Client: What chemical problem does this site pose for a binder?

Consultant: It puts oily and charged surfaces side by side. The target, a Weissella protein of the polyketide cyclase / dehydrase and lipid transport family, offers a helical stretch with tryptophan, valine and several isoleucines, bordered by loops rich in lysine. Every effect on binding discussed here, like every structure, comes from computation rather than experiment.

Client: The binder is a 65-residue minibinder, and both chains follow.

Target: MGPELFTNKIEISASEVTISEVLLNLKNILMWDREITDMRELDEKRFMVLRNRKSLNTREFISVMQINNQINYVSTRGKVEYVVIWTMDKIDYGRTRLTQTLHLKKKNKWVPISQIIRPIVQAAFVKNLRALKQFCEMEHVGQ

Starting binder: MEKVIRYPLKDVYKLLKELVKDSKNKDEIMEFFKKLFSEREKKGKDYFDDEELMEFVREFMDKED

Co-folded model of the target and the binder:
Amino acid sequence: MGPELFTNKIEISASEVTISEVLLNLKNILMWDREITDMRELDEKRFMVLRNRKSLNTREFISVMQINNQINYVSTRGKVEYVVIWTMDKIDYGRTRLTQTLHLKKKNKWVPISQIIRPIVQAAFVKNLRALKQFCEMEHVGQ
Amino acid sequence: MEKVIRYPLKDVYKLLKELVKDSKNKDEIMEFFKKLFSEREKKGKDYFDDEELMEFVREFMDKED
């Protein structure tokens, strides 16, 4: 696994189970990722994703896997391949700290550009993380 | 909070030089962007904001393909 590009954290008024269910169902990404313009399911755990021109990748495949207590989003077939690692820490009943850590794949020619534009990429991920919080908190109430 | 990050032209030029090291179209790409940087400097704009930097990155990636 390549270098960490950034880490973001957010507190969500929802259980770990609720957040995990949202993250494990990739169809939900359309509800909280503001950069996505289109998605096509390849199989239950892998989607082709199209993004706006200002995104790091305008086209990529995203897959999800769960390993122990963490959920990984794996991006492939874009110019910059990466893994987002999601971890959760219970704060108290119905409140969870969600940690989002992005790692670049080990070697490709686009790694230096990702590091230079890190503040822009990180800010976009923070916006998406806030939308994810809102989506999870709505799902919590609706359950 | 909206925070505007400014990227000095010299830093963007340094990024460009790093990106073209392995490019098959190095000379063409460098000529295009040197002209773009010169035009910005003439207008007294010696920086890129976030949107401009992402457009620069996108244009470079498109030309590399």

Each mutant is compared with the reference, the best design so far. What does E55→T do in the binder's third helix?

Consultant: It is predicted to be neutral. Threonine removes a negative charge, but neither the start nor the mutant has a reliable placement on the target, so there are no contacts to interpret.

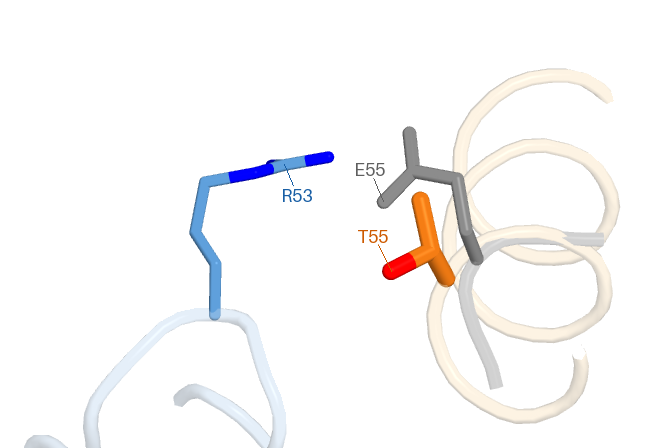
E55→T near target R53, with the old side chain gray, the new one orange and target residues blue. In every panel, a dashed line is a polar contact in that particular model; the discussion ignores those that don't recur across predictions.

Client: And E18→A, in the first helix?

Consultant: Computed binding stays about level. Trimming this glutamate to a methyl group leaves the binder's position just as uncertain.

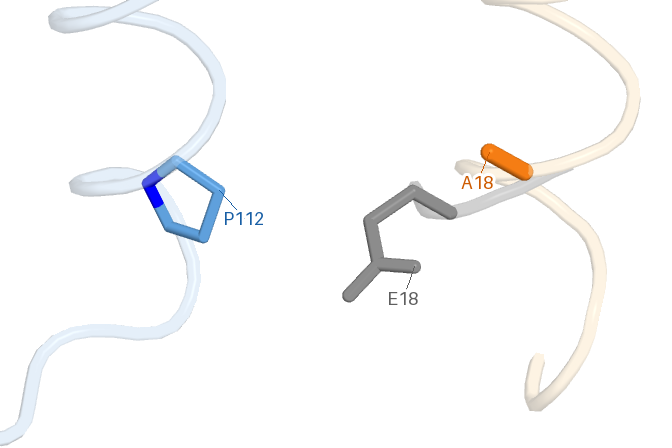
E18→A, shown with target P112.

Client: What about R58→E/E64→L?

Consultant: That mutant scores below the reference. It reverses a charge in the third helix and makes a tail residue hydrophobic. With no trustworthy pose, contacts cannot explain the decline.

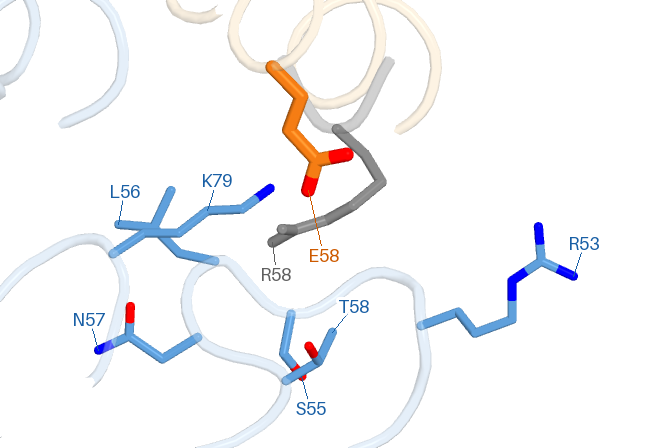
R58→E, with target R53, S55, L56, N57, T58 and K79.

Client: How does E55→R/D62→S fare?

Consultant: Predicted affinity is essentially unchanged. The third helix loses two acids and gains an arginine, and the docking remains unresolved.

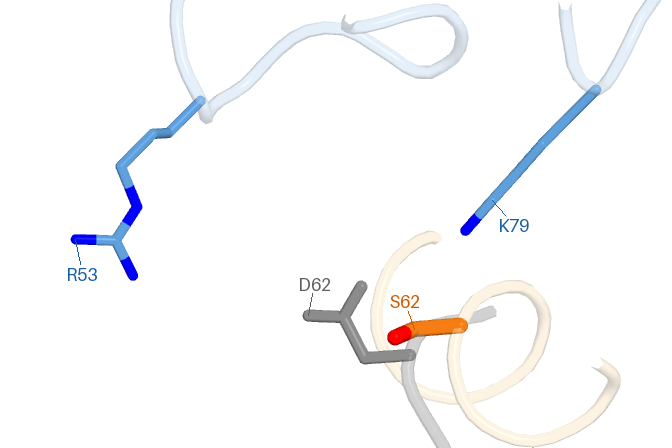
D62→S beside target R53 and K79.

Client: What if E64→L comes alone?

Consultant: It is predicted to be neutral, again without a settled pose. This suggests that the earlier double mutant suffered from R58→E, either by itself or in combination.

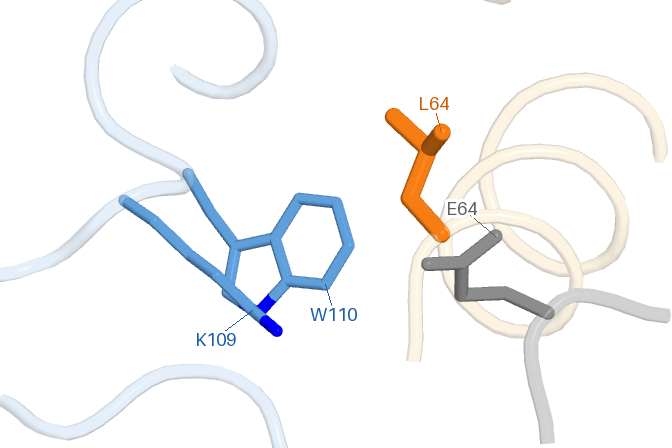
E64→L, with target K109 and W110.

Client: And Y7→S/E59→K?

Consultant: It scores level with the reference. Removing an aromatic ring from a binder loop and reversing a charge in the third helix yields no dependable complex.

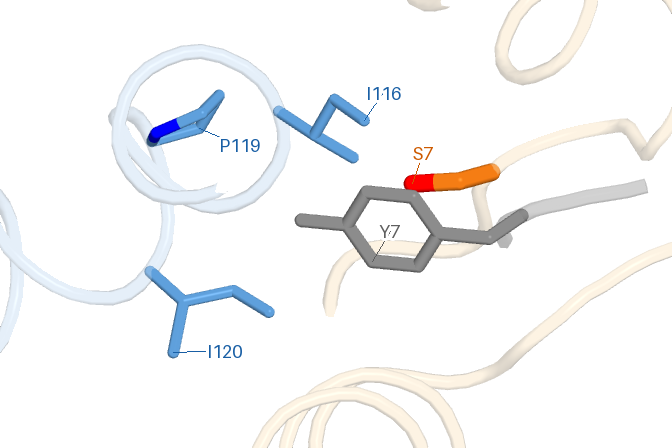
Y7→S, with target I116, P119 and I120.

Client: What happens with L53→G/V57→I, both in the third helix?

Consultant: Computed binding goes down. Glycine removes a hydrophobic side chain and tends to destabilize helices, which could matter, but the pose is uncertain and the replacements are not separated.

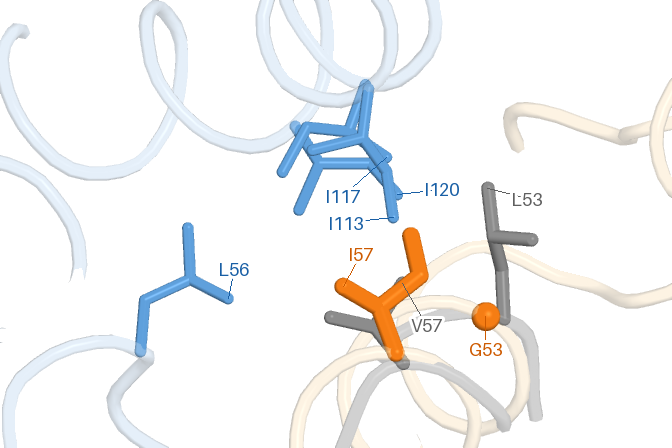
L53→G/V57→I, with target L56, I113, I117 and I120.

Client: How about E18→D/F60→V?

Consultant: The pair is predicted to be neutral. Both side chains shrink, and there is still no credible interface to read. None of the replacements so far is kept.

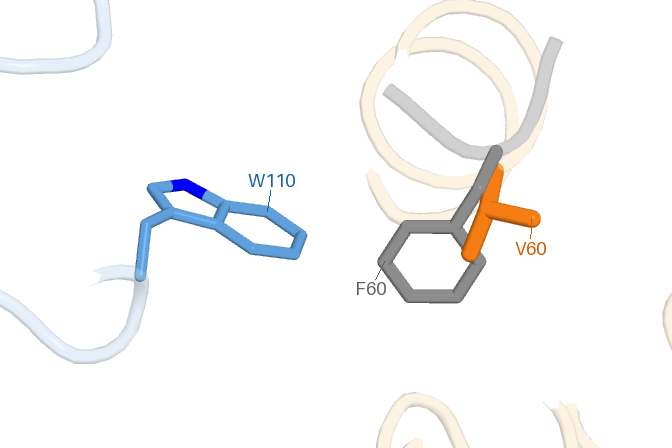
F60→V next to target W110.

Client: What does E59→D do?

Consultant: Predicted affinity rises sharply. The binder now takes a well-defined position, with its D59 forming a salt bridge to target R53. Aspartate has the same charge as glutamate on a chain one carbon shorter, so the inference is that placement of the charge matters, though a single bridge may not explain so large a change. This mutant becomes the reference.

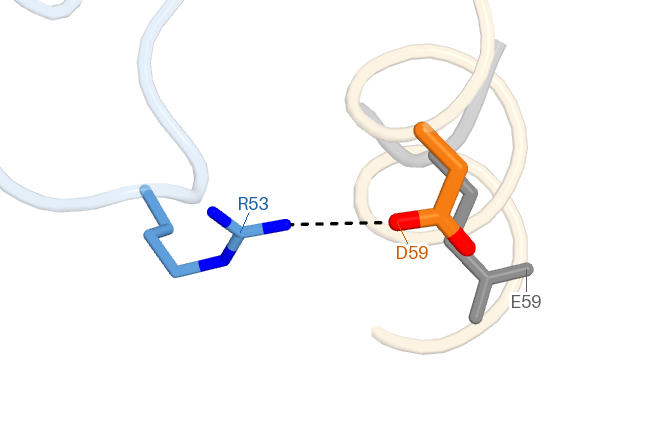
E59→D, with target R53.

Client: On that background, what about D50→V?

Consultant: It scores far below the reference. Binder D50, in the third helix, rests against target I120, and with valine the defined pose disappears. Valine might seem a natural partner for isoleucine, so that contact does not explain the loss. Perhaps the aspartate supports its own helix, or its charge suits the basic loop nearby.

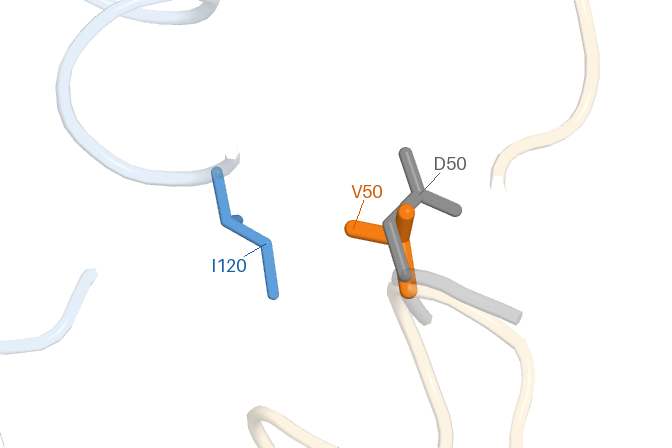
D50→V beside target I120.

Client: And E2→Y/L15→I?

Consultant: Computed binding goes down. Binder E2, in the opening loop, forms a salt bridge with target K127, whereas tyrosine finds no lasting partner. In the first helix, L15 touches target I113 and I116, but isoleucine retains only I116. Binder E64 also loses its bridge to target K109. Either replacement could be responsible.

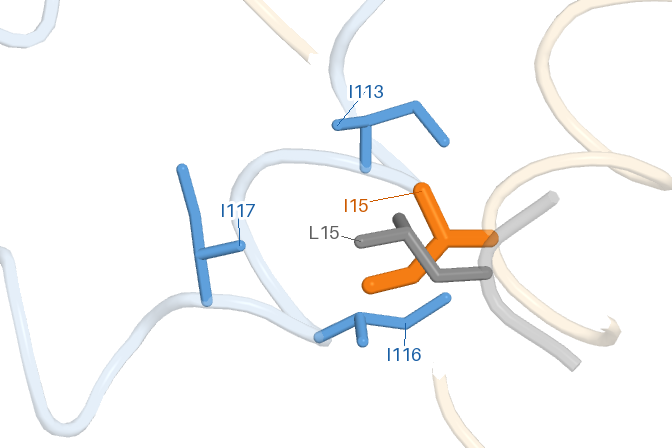
L15→I, with target I113, I116 and I117.

Client: What about E2→Y/D22→W?

Consultant: That pair is predicted to be deleterious. The bridge to target K127 is lost again. Binder D22, a loop residue with no steady partner, becomes a tryptophan lying against target K109, while binder Y7 gives up its hydrogen bond to the backbone of target I116. The new contact apparently does not repay the losses.

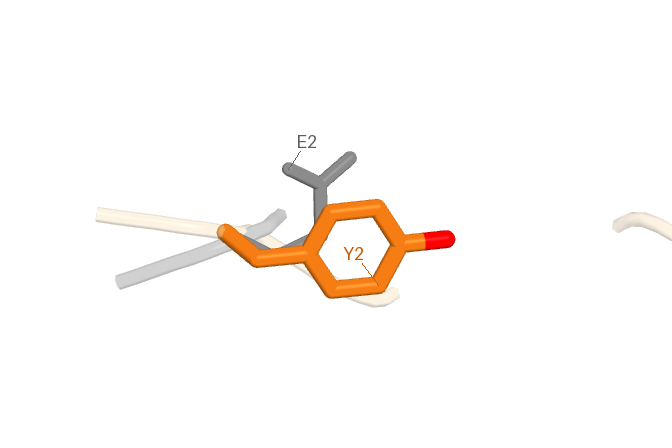
E2→Y, with the old binder laid onto the new pose and no target residue near enough to draw.

Client: How does D50→V/E51→D come out?

Consultant: Predicted affinity falls steeply. In the reference, binder D50 contacts target I120 and binder E51 contacts target K54, but the mutant has no reliable pose. D50→V causes a similar collapse alone, so all we learn about E51→D is that it offers no rescue.

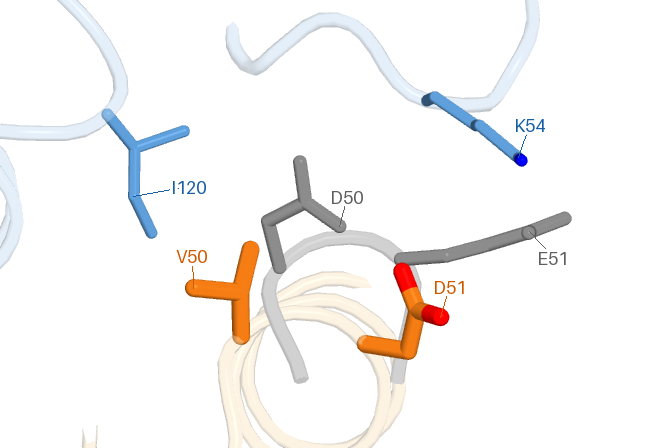
D50→V/E51→D, with target K54 and I120.

Client: And D22→W by itself?

Consultant: It scores below the reference. The tryptophan reaches target K109 and P112, but binder E18 loses its hold on target P112 and I113, and the hydrogen bond from binder Y7 goes too. In this arrangement, the large ring seems to gain its place at the expense of existing contacts.

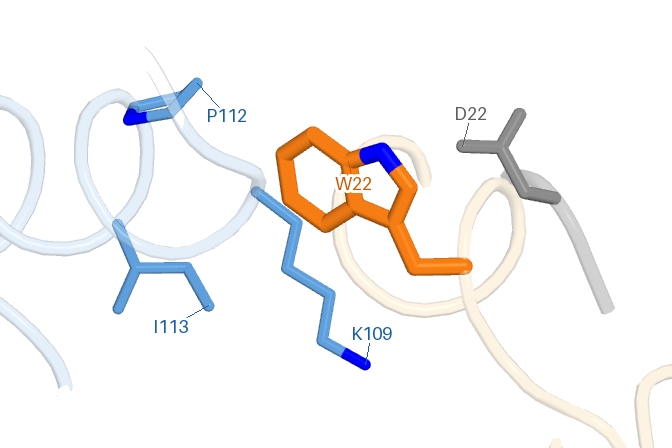
D22→W, with target K109, P112 and I113.

Client: What does E64→M do in the tail?

Consultant: Computed binding goes down. The glutamate lies against target W110 and forms a salt bridge with target K109, while methionine keeps only W110. Losing the charge pair is a plausible cause, although contacts shift elsewhere too. Leucine here is neutral in the starting design, perhaps because that design has no settled bridge to lose.

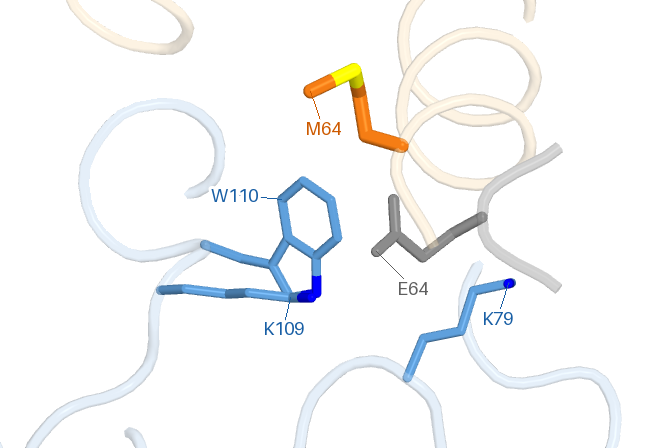
E64→M, with target K79, K109 and W110.

Client: What about L15→K/L19→A, in the first helix?

Consultant: Predicted affinity rises. Previously both leucines touch target I113, and L15 also touches I116. Now the pose shifts: binder K15 only grazes target I116, and binder A19 sits against target Q115. Binder L16 takes over the packing on I113 and I116, and binder N25 reaches target K109. Removing two leucines may let the helix present a better-fitting face, though neither replacement can be credited separately. Both join E59→D in the reference.

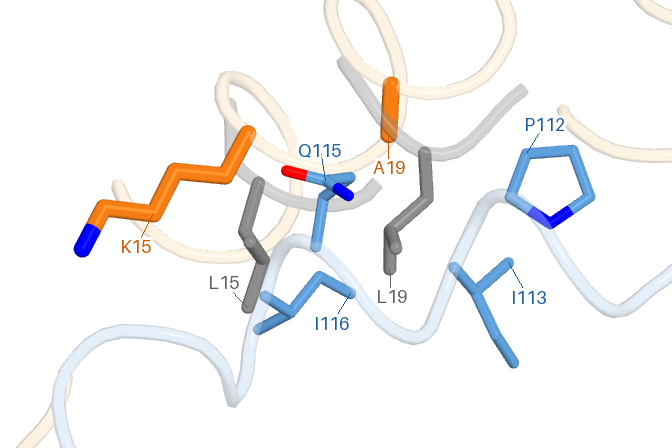
L15→K/L19→A, with the old binder laid onto the new pose and target P112, I113, Q115 and I116 drawn.

Client: And M54→F/E64→R?

Consultant: The pair is predicted to be strongly deleterious. Binder M54, in the third helix, nestles among target K54, L56, I117, I120 and V121. Phenylalanine picks up target S55 but loses L56 and V121, so a rigid ring may fit less well than a flexible chain. At binder position 64, arginine leans on target W110, which glutamate only brushes, but brings positive charge toward a lysine-rich loop. The bridge from binder E28 to target K109 also breaks. The blame cannot be divided between the replacements.

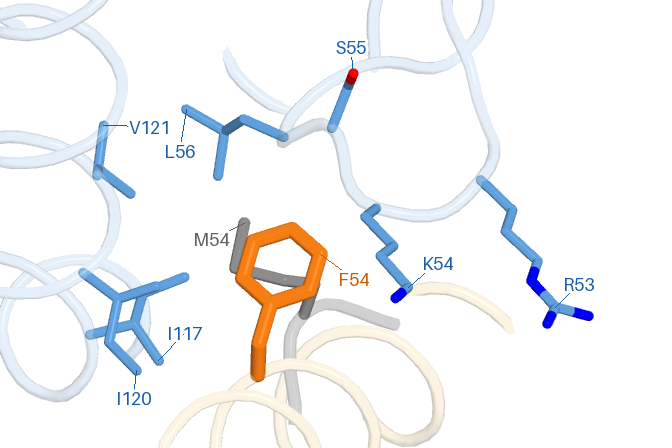
M54→F, with target R53, K54, S55, L56, I117, I120 and V121.

Client: How does D22→W/E55→D fare?

Consultant: It scores above the reference. Binder E55 hardly reaches target R53, whereas D55 forms a salt bridge with it. W22, like the aspartate before it, has no steady target contact. Elsewhere, binder D62 gains a backbone hydrogen bond with target K106, and binder E64 a salt bridge to the same lysine. The contacts point toward E55→D, especially as threonine and arginine there bring no gain in the starting design, but it never appears alone, and W22 may act differently in this shifted pose. Both replacements are kept.

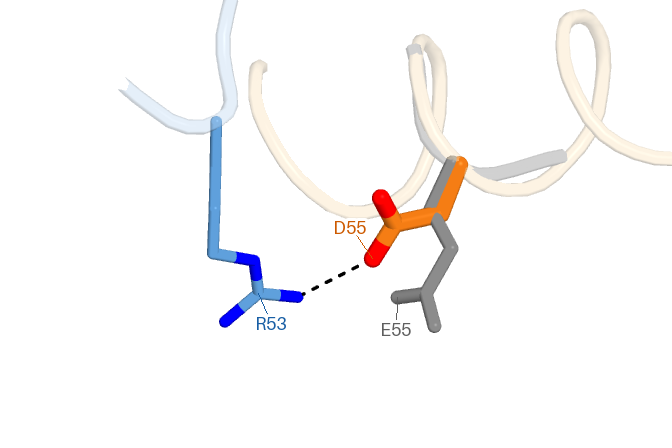
E55→D, with target R53.

Client: Which design is best overall?

Consultant: This last one, carrying L15→K/L19→A/D22→W/E55→D/E59→D. It scores far above the start and has a confidently predicted interface.

Its sequence: MEKVIRYPLKDVYKKLKEAVKWSKNKDEIMEFFKKLFSEREKKGKDYFDDEELMDFVRDFMDKED

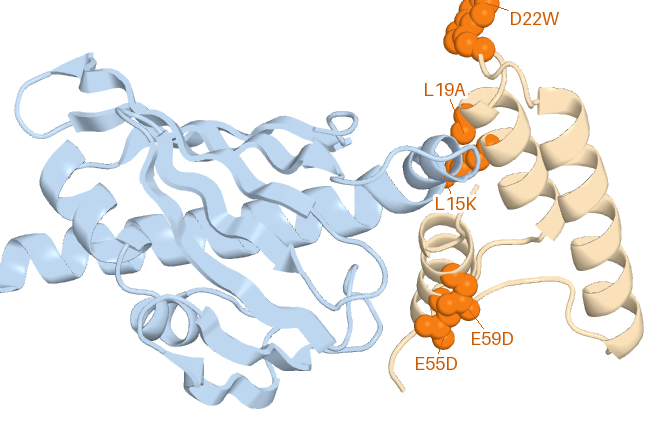
The whole final complex, with the target pale blue, the binder pale orange and side chains that differ from the start as orange spheres.

Client: So what does this target want from a binder?

Consultant: The predictions favor a hydrophobic center with a largely acidic rim. In the center, binder L16, L53 and V57 share the target's I113, I116 and I117, while binder Y7 covers target I120 and flexible M54 reaches target I117, I120 and V121. Binder I29, F32, F33 and F60 gather around target W110. Several of these positions are never varied, so their roles rest on the model alone.

At the rim, binder D50 pairs with target K54, binder E51 and D55 with target R53, binder E28 with target K109, and binder E64 with target K106. Binder D59 now pairs with target K79, having changed partners along the way. Short aspartates are favored at binder positions 59 and, less certainly, 55. Binder R58 is a basic exception, hydrogen bonding to the backbone of target R53 and S55.

The predictions argue against valine at binder position 50 and methionine at 64 and, on evidence from double mutants, against acid at 58, glycine at 53 and phenylalanine at 54 combined with arginine at 64. Extra hydrophobic bulk is no dependable gain, and the favored design has lysine and alanine in place of the leucines at binder positions 15 and 19.